Interviewer: The target is the bacterial transcription antitermination protein NusB: MSGSSRHLARRAAIQALYQWEMTQQPRLEIEKYFLADDRLKKTDNAYFQELIREIPRLVEDIDSSLLPYIDRDIALIDPIEKAVLRLAAYELIHHAEIPYRVVLNEAIELSRTYGSDNGYRFVNGILDKMGAEVRSIEAAANQ

The starting design is a 63-residue minibinder: MKKKKLTEEELLEIFKEYAKKGDEKAIAYGLLEALKLTANPDEAFDIFFKFLKKYKKEEKKKK

Modelled complex:
């Protein structure tokens, strides 16, 4: 799959994870609307489906992995930035084949697209710290 | 019942109606309503997040 098809999958996943957080709808119902979407034909749908199924399933573990780097209650984080943080943390932990810099750059772009004007700085700060620990060998090489 | 292609104005009207009922959470339910009605869910998602970003900016000005 090309990098652009995975980028589209991440964008769709942020939208779906936001709806899941805000509306308490089952992820399978939310998934149905995205799979009917003609514009998503260029999307890596397998990766999209993985993200929207695995991230909610692992949400407690993902949030626990983020908490050491967050200076506030996770419930107070903007829902868009929270979705971005959760997706990026999932990739850092479970997709070692995705380069650390790619995970970070994608998260920043998603936050700029959907989040508040300055939310990307908050996202970057957290993921920079988490990535340095989770990807310590790779992160040291990029310093 | 067949879904129809909703115009941008029709989509915005749904989101504005839900925004009157409450906060960001209420607006998110507006997207679910739009998705049930529309033959063009891709556009509904795009318009929703543009609306949401503008709404959040307006709410910050009020506070």
């Amino acid at each position: 799959m090309s990098g652009s098809s995975r980028h589209l999958a991440r964008r769709a996943a942020i939208q779906a994870l936001y709806q899941w957080e805000m509306t308490q709808q089952p992820r399978l119902e939310i998934e149905k609307y995205f799979l009917a979407d003609d514009r998503l034909k260029k999307t890596d749908n397998a990766y999209f489906q993985e993200l929207i199924r695995e991230i909610p399933r692992l949400v407690e573990d993902i949030d626990s992995s983020l908490l050491p780097y967050i200076d506030r209650d996770i419930a107070l984080i903007d829902p868009i930035e929270k979705a971005v943080l959760r997706l990026a943390a999932y990739e850092l932990i479970h997709h070692a084949e995705i380069p650390y810099r790619v995970v970070l750059n994608e998260a920043i772009e998603l936050s700029r697209t959907y989040g508040s004007d300055n939310g990307y700085r908050f996202v970057n700060g957290i993921l920079d710290k988490m990535g340095a620990e989770v990807r310590s060998i790779e992160a040291a090489a990029n310093q | 019942m067949k879904k129809k292609k909703l115009t941008e104005e029709e989509l915005l009207e749904i989101f504005k109606e839900y925004a009157k009922k409450g906060d960001e959470k209420a607006i998110a339910y507006g997207l679910l309503e739009a998705l049930k009605l529309t033959a063009n869910p891709d556009e509904a998602f795009d318009i929703f997040f543009k609306f949401l970003k503008k709404y959040k900016k307006e709410e910050k000005k009020k506070k």

How does it sit?

Designer: All structures and binding effects here are computed predictions, not experimental findings. The binder's second helix lies along target Y18, Q19, M22 and T23. Its third helix sets F45 against target Q15 and F34, F48 against Y18, and F49 among Q15, Y18, I80 and Y114. Binder D42 and D46 form salt bridges with target R39, K56 with D78, and K57 with D117.

Interviewer: How does the first mutant, K25R with Y29K, change binding?

Designer: It leaves predicted binding about as is. In the second helix, arginine keeps the lysine's packing on target M22 and adds hydrogen bonds to the backbone of E21 and M22. K29, however, only grazes target T23, where the tyrosine rests. The effects may cancel, or both may be small. The start remains our working design.

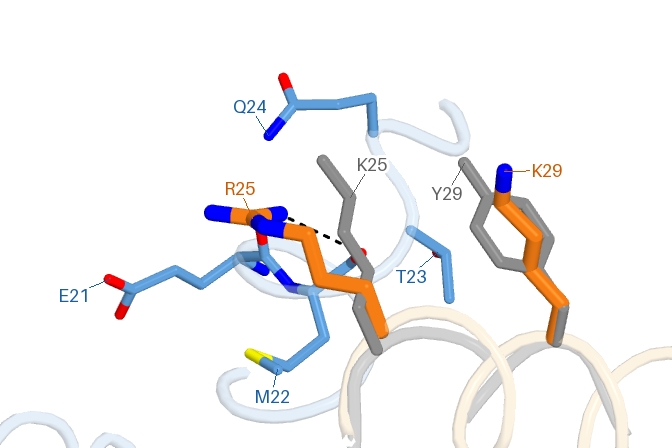
K25R and Y29K near target E21, M22, T23 and Q24, with old side chains gray, new ones orange and target residues blue. Only one of the repeated predictions is pictured each time, with dashes for its possible hydrogen bonds; the text goes by what most predictions agree on, which may be fewer bonds.

Interviewer: Would E43V with K56A be a gain or a loss?

Designer: A predicted loss. Both sit in the third helix. Position 43 hardly reaches target R39 with either side chain. Alanine at 56 gives up the salt bridge to target D78, and binder K57 loses its bridge to D117 too. Those charge pairs are the likeliest cause, though the mutations aren't separated.

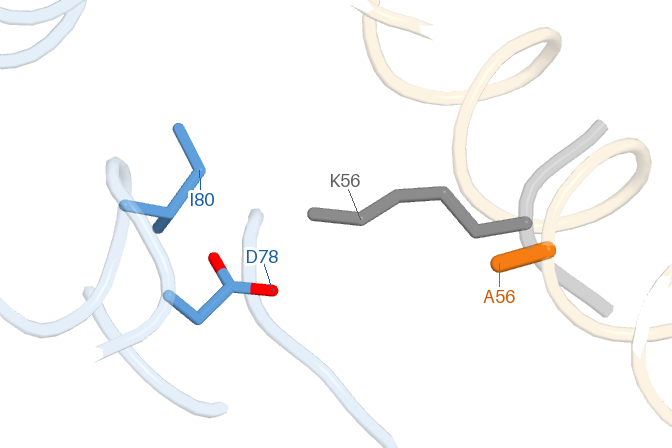
K56A with target D78 and I80.

Interviewer: What happens if we go with A28Q and Y29W?

Designer: Predicted binding gets much weaker, and there is no reliable bound structure to inspect. In the working design, A28 lies against target M22 with a backbone hydrogen bond to Q19, and Y29 covers T23. Both replacements are larger, so crowding is plausible, but only an inference.

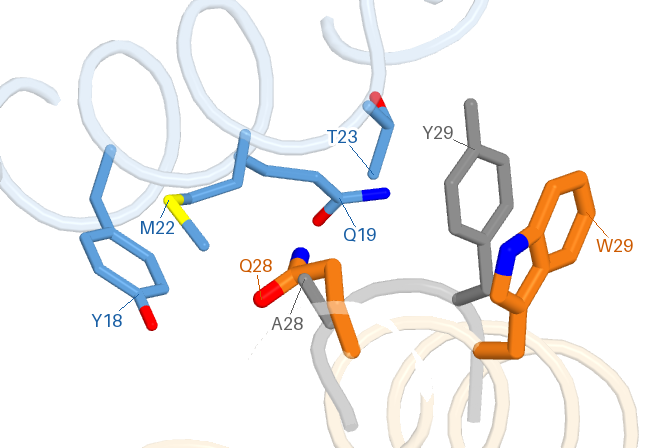
A28Q and Y29W with target Y18, Q19, M22 and T23.

Interviewer: Compared with the working design, does E24P improve binding?

Designer: No, predicted binding declines. This second-helix glutamate hydrogen-bonds to target Y18 and packs against Y18 and M22, while proline just brushes M22. Removing a negative charge near target D78 apparently doesn't make up for that. Proline also lacks a side-chain hydrogen-bonding group and restricts the backbone.

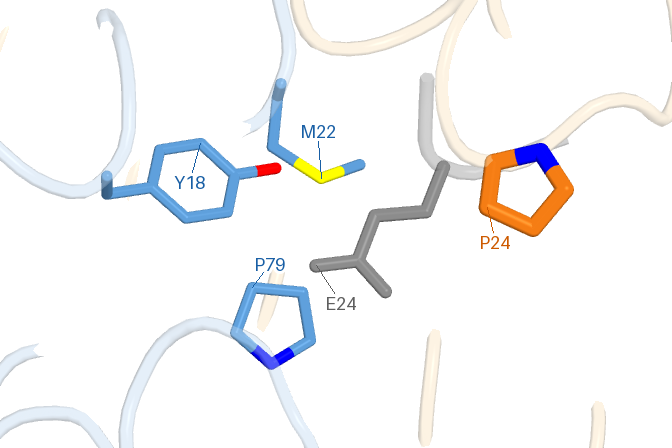
E24P with target Y18, M22 and P79.

Interviewer: Does K60F make the binder stickier?

Designer: No, it is predicted to be about equally sticky. Position 60 is near the end of the third helix, and neither side chain makes lasting contact with the target. The working design stays unchanged.

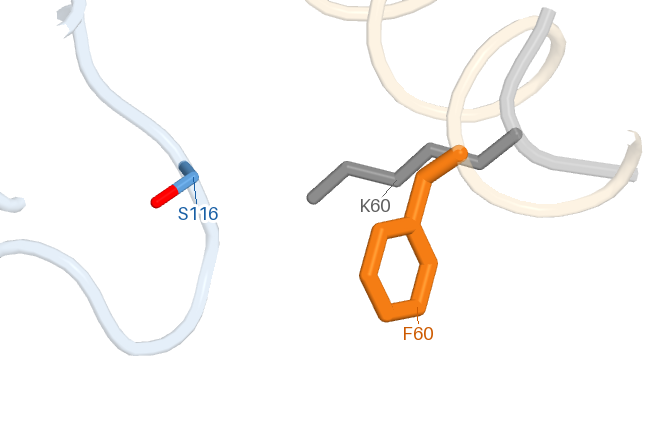
K60F with target S116.

Interviewer: Does K25R with L32Q make a better or a worse binder?

Designer: A better one, by prediction, and it becomes the working design. R25 again hydrogen-bonds to the backbone of target E21 and M22, which suits arginine's multiple donors. Farther along the helix, leucine packs on target T23 and Q25, whereas glutamine keeps only Q25. A polar side chain may suit that polar edge, but neither mutation can take the credit alone.

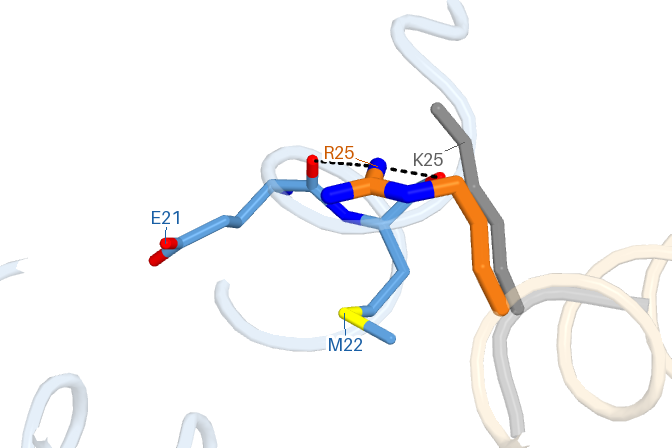
K25R with target E21 and M22.

Interviewer: How does L31Y with D46H change binding?

Designer: It erodes predicted binding severely. Tyrosine at 31 packs on target Q19 as leucine does, and histidine at 46 loses the aspartate's already faint contact with target Q15 and R39. Elsewhere, binder E24 stops packing on target Y18 and R25 loses its bond to E21. Despite new contacts from the third helix to target Y114 and D117, the bulkier ring may be unsettling the second helix.

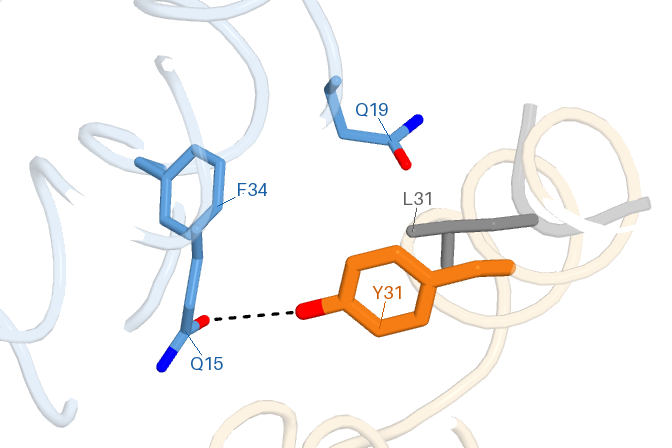
L31Y with target Q15, Q19 and F34.

Interviewer: Is R25V with F49S a gain or a loss?

Designer: A large predicted loss. Valine cannot make the arginine's hydrogen bonds and scarcely reaches target M22. Serine retains only Y114 from the target pocket of Q15, Y18, I80 and Y114 that phenylalanine fills, and the binder shifts position. Each mutation strips away contacts, so both may contribute.

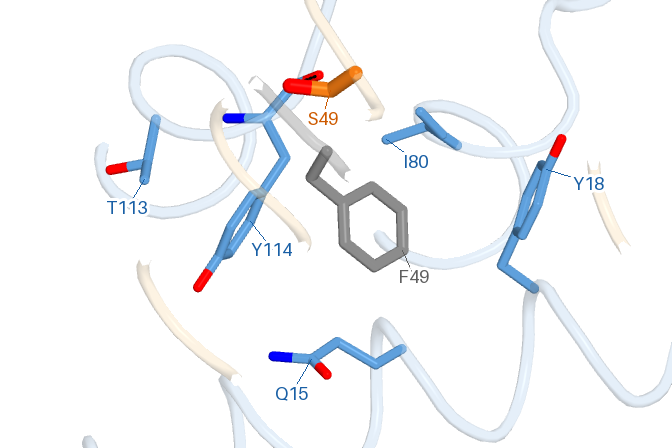
F49S with target Q15, Y18, I80, T113 and Y114.

Interviewer: What happens with L31A and F48H?

Designer: Binding is expected to weaken. Alanine is too short to keep much of the leucine's contact with target Q19. Histidine still lies against target Y18, but is smaller and more polar than phenylalanine. The binder shifts, and its R25 loses the bond to target E21. Hydrophobic bulk at these positions may help seat the helices.

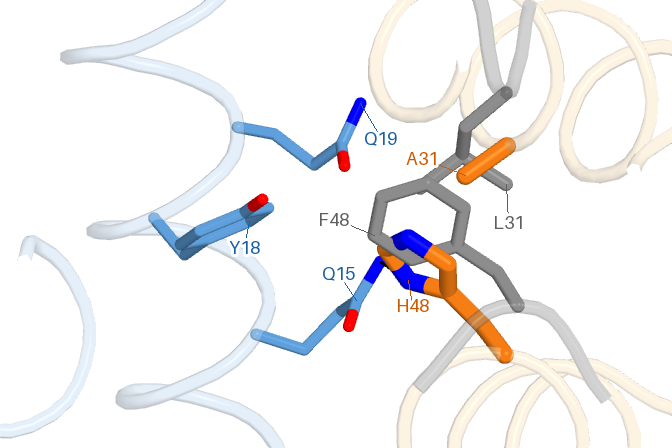
F48H and L31A with target Q15, Y18 and Q19.

Interviewer: Does F45Y improve on the working design?

Designer: Yes, predicted binding improves greatly, and we carry it forward. The third-helix ring keeps its packing on target Q15 and F34, extends it to Q19 and Y33, and gains a hydrogen bond to Q19. Binder A28 loses its backbone bond to that same glutamine. This mutation stands alone, so the gain is its own, probably because tyrosine offers both a ring for the aromatic neighbors and a hydroxyl for the amide.

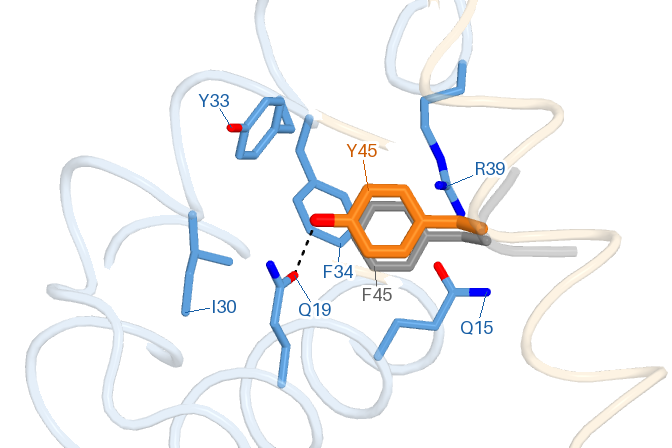
F45Y with target Q15, Q19, I30, Y33, F34 and R39.

Interviewer: Do Q32K and E43K make it stickier?

Designer: Yes, the prediction is stickier, and both join the working design. K32 packs on target T23 as well as Q25, regaining a contact that glutamine lacks. Position 43 has no stable target contact before or after. The extra positive charge could matter at a distance, but the pair doesn't show which mutation helps.

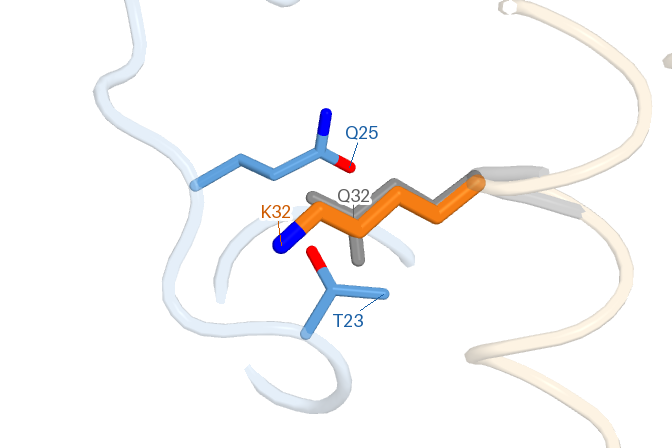
Q32K with target T23 and Q25.

Interviewer: Is the mutant with A28I and K57Q a better or a worse binder?

Designer: A far worse one in the predictions. Isoleucine adds target T23 to the alanine's contacts with Y18 and M22, but its neighbors let go: binder E24 loses target P79, R25 its bond to E21, and Y29 its packing on T23. Glutamine at 57 trades the salt bridge with target D117 for a hydrogen bond. Both mutants that enlarge position 28 fare badly, suggesting a tight space, though each carries another mutation.

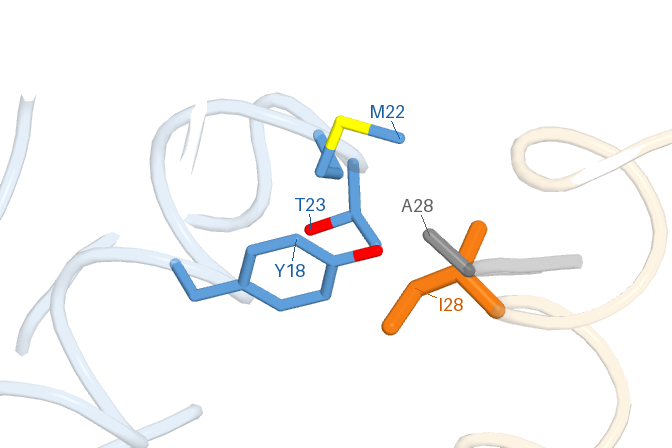
A28I with target Y18, M22 and T23.

Interviewer: How does Y29K alone change binding?

Designer: It leaves computed binding essentially as is, so tyrosine stays. Lysine gives up most of the contact with target T23, which suggests that this packing contributes little.

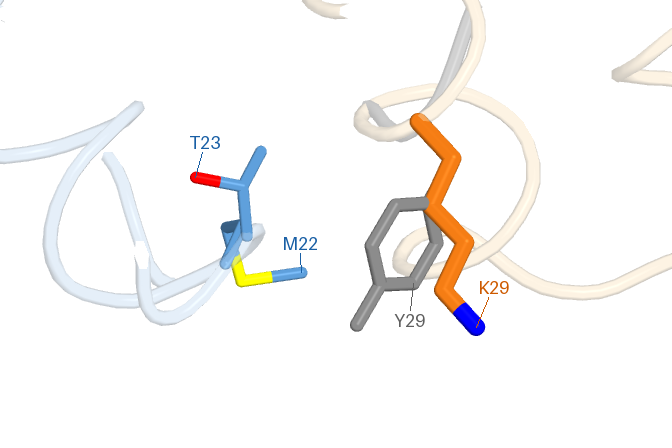
Y29K with target M22 and T23.

Interviewer: Would L35F with F49N be a gain or a loss?

Designer: A heavy predicted loss, with no trustworthy placement on the target. In the working design, L35 of the second helix rests on target Y33, and F49 fills the pocket by Y18, I80 and Y114. Like serine, asparagine is small and polar for that largely hydrophobic site, although the larger residue at 35 could share the blame.

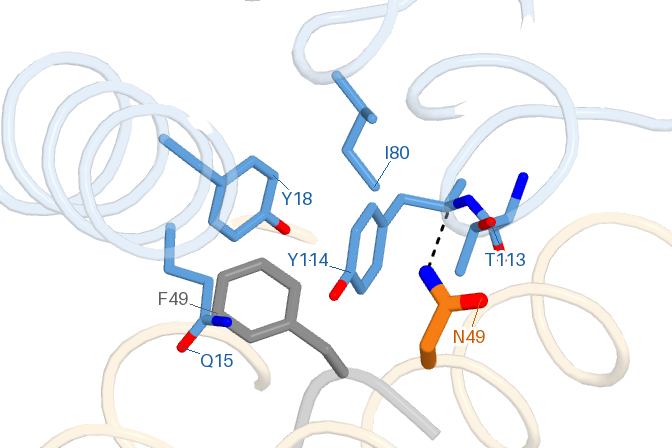
F49N with target Q15, Y18, I80, T113 and Y114.

Interviewer: What happens if we choose Y29H?

Designer: Nothing much; predicted binding is roughly unchanged, and we keep tyrosine. Histidine preserves the packing on target T23. Since lysine does about as well with hardly any, the position seems tolerant.

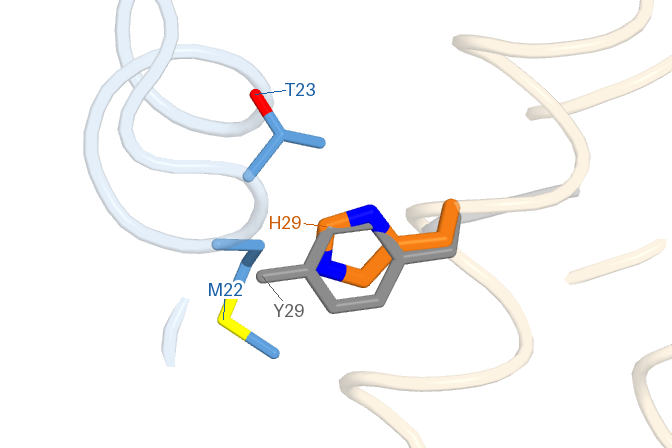
Y29H with target M22 and T23.

Interviewer: Against the working design, does F48N improve binding?

Designer: No, predicted binding declines sharply. Asparagine loses the ring's contact with target Y18, and the damage spreads: binder L31 leaves target Q19, Y45 leaves Y33, and R25 loses its bond to E21. This single mutation suggests that F48 both covers Y18 and supports the surrounding interface, consistent with the weaker histidine mutant.

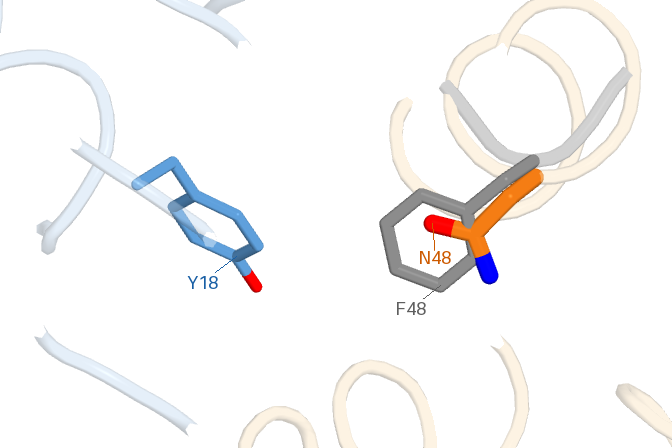
F48N with target Y18.

Interviewer: Which design is best overall?

Designer: The one carrying K25R, L32K, E43K and F45Y, with a confidently modelled interface and far better predicted binding than the start: MKKKKLTEEELLEIFKEYAKKGDERAIAYGLKEALKLTANPDKAYDIFFKFLKKYKKEEKKKK

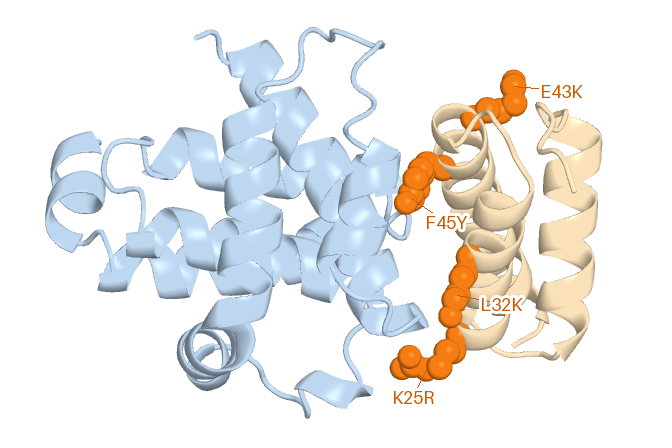
The final complex, with the target pale blue, the binder pale orange and the side chains that differ from the start as orange spheres.

Interviewer: What does this target want from a binder?

Designer: The predictions favor an aromatic center: tyrosine at 45 to pack among target Q15, Y33 and F34 and hydrogen-bond to Q19, phenylalanine at 48 against Y18, and phenylalanine at 49 in the pocket by I80 and Y114. They also favor keeping glutamate at 24 beside target Y18.

With less certainty, because the evidence comes from paired mutations, they favor alanine at 28, leucine at 31, arginine at 25 for the backbone of target E21 and M22, lysine at 32 and 43, and lysines at 56 and 57 facing target D78 and D117. Positions 29 and 60 look more forgiving. The changes they disfavor are small polar residues at 48 or 49, proline at 24, and probably extra bulk at 28 or 31.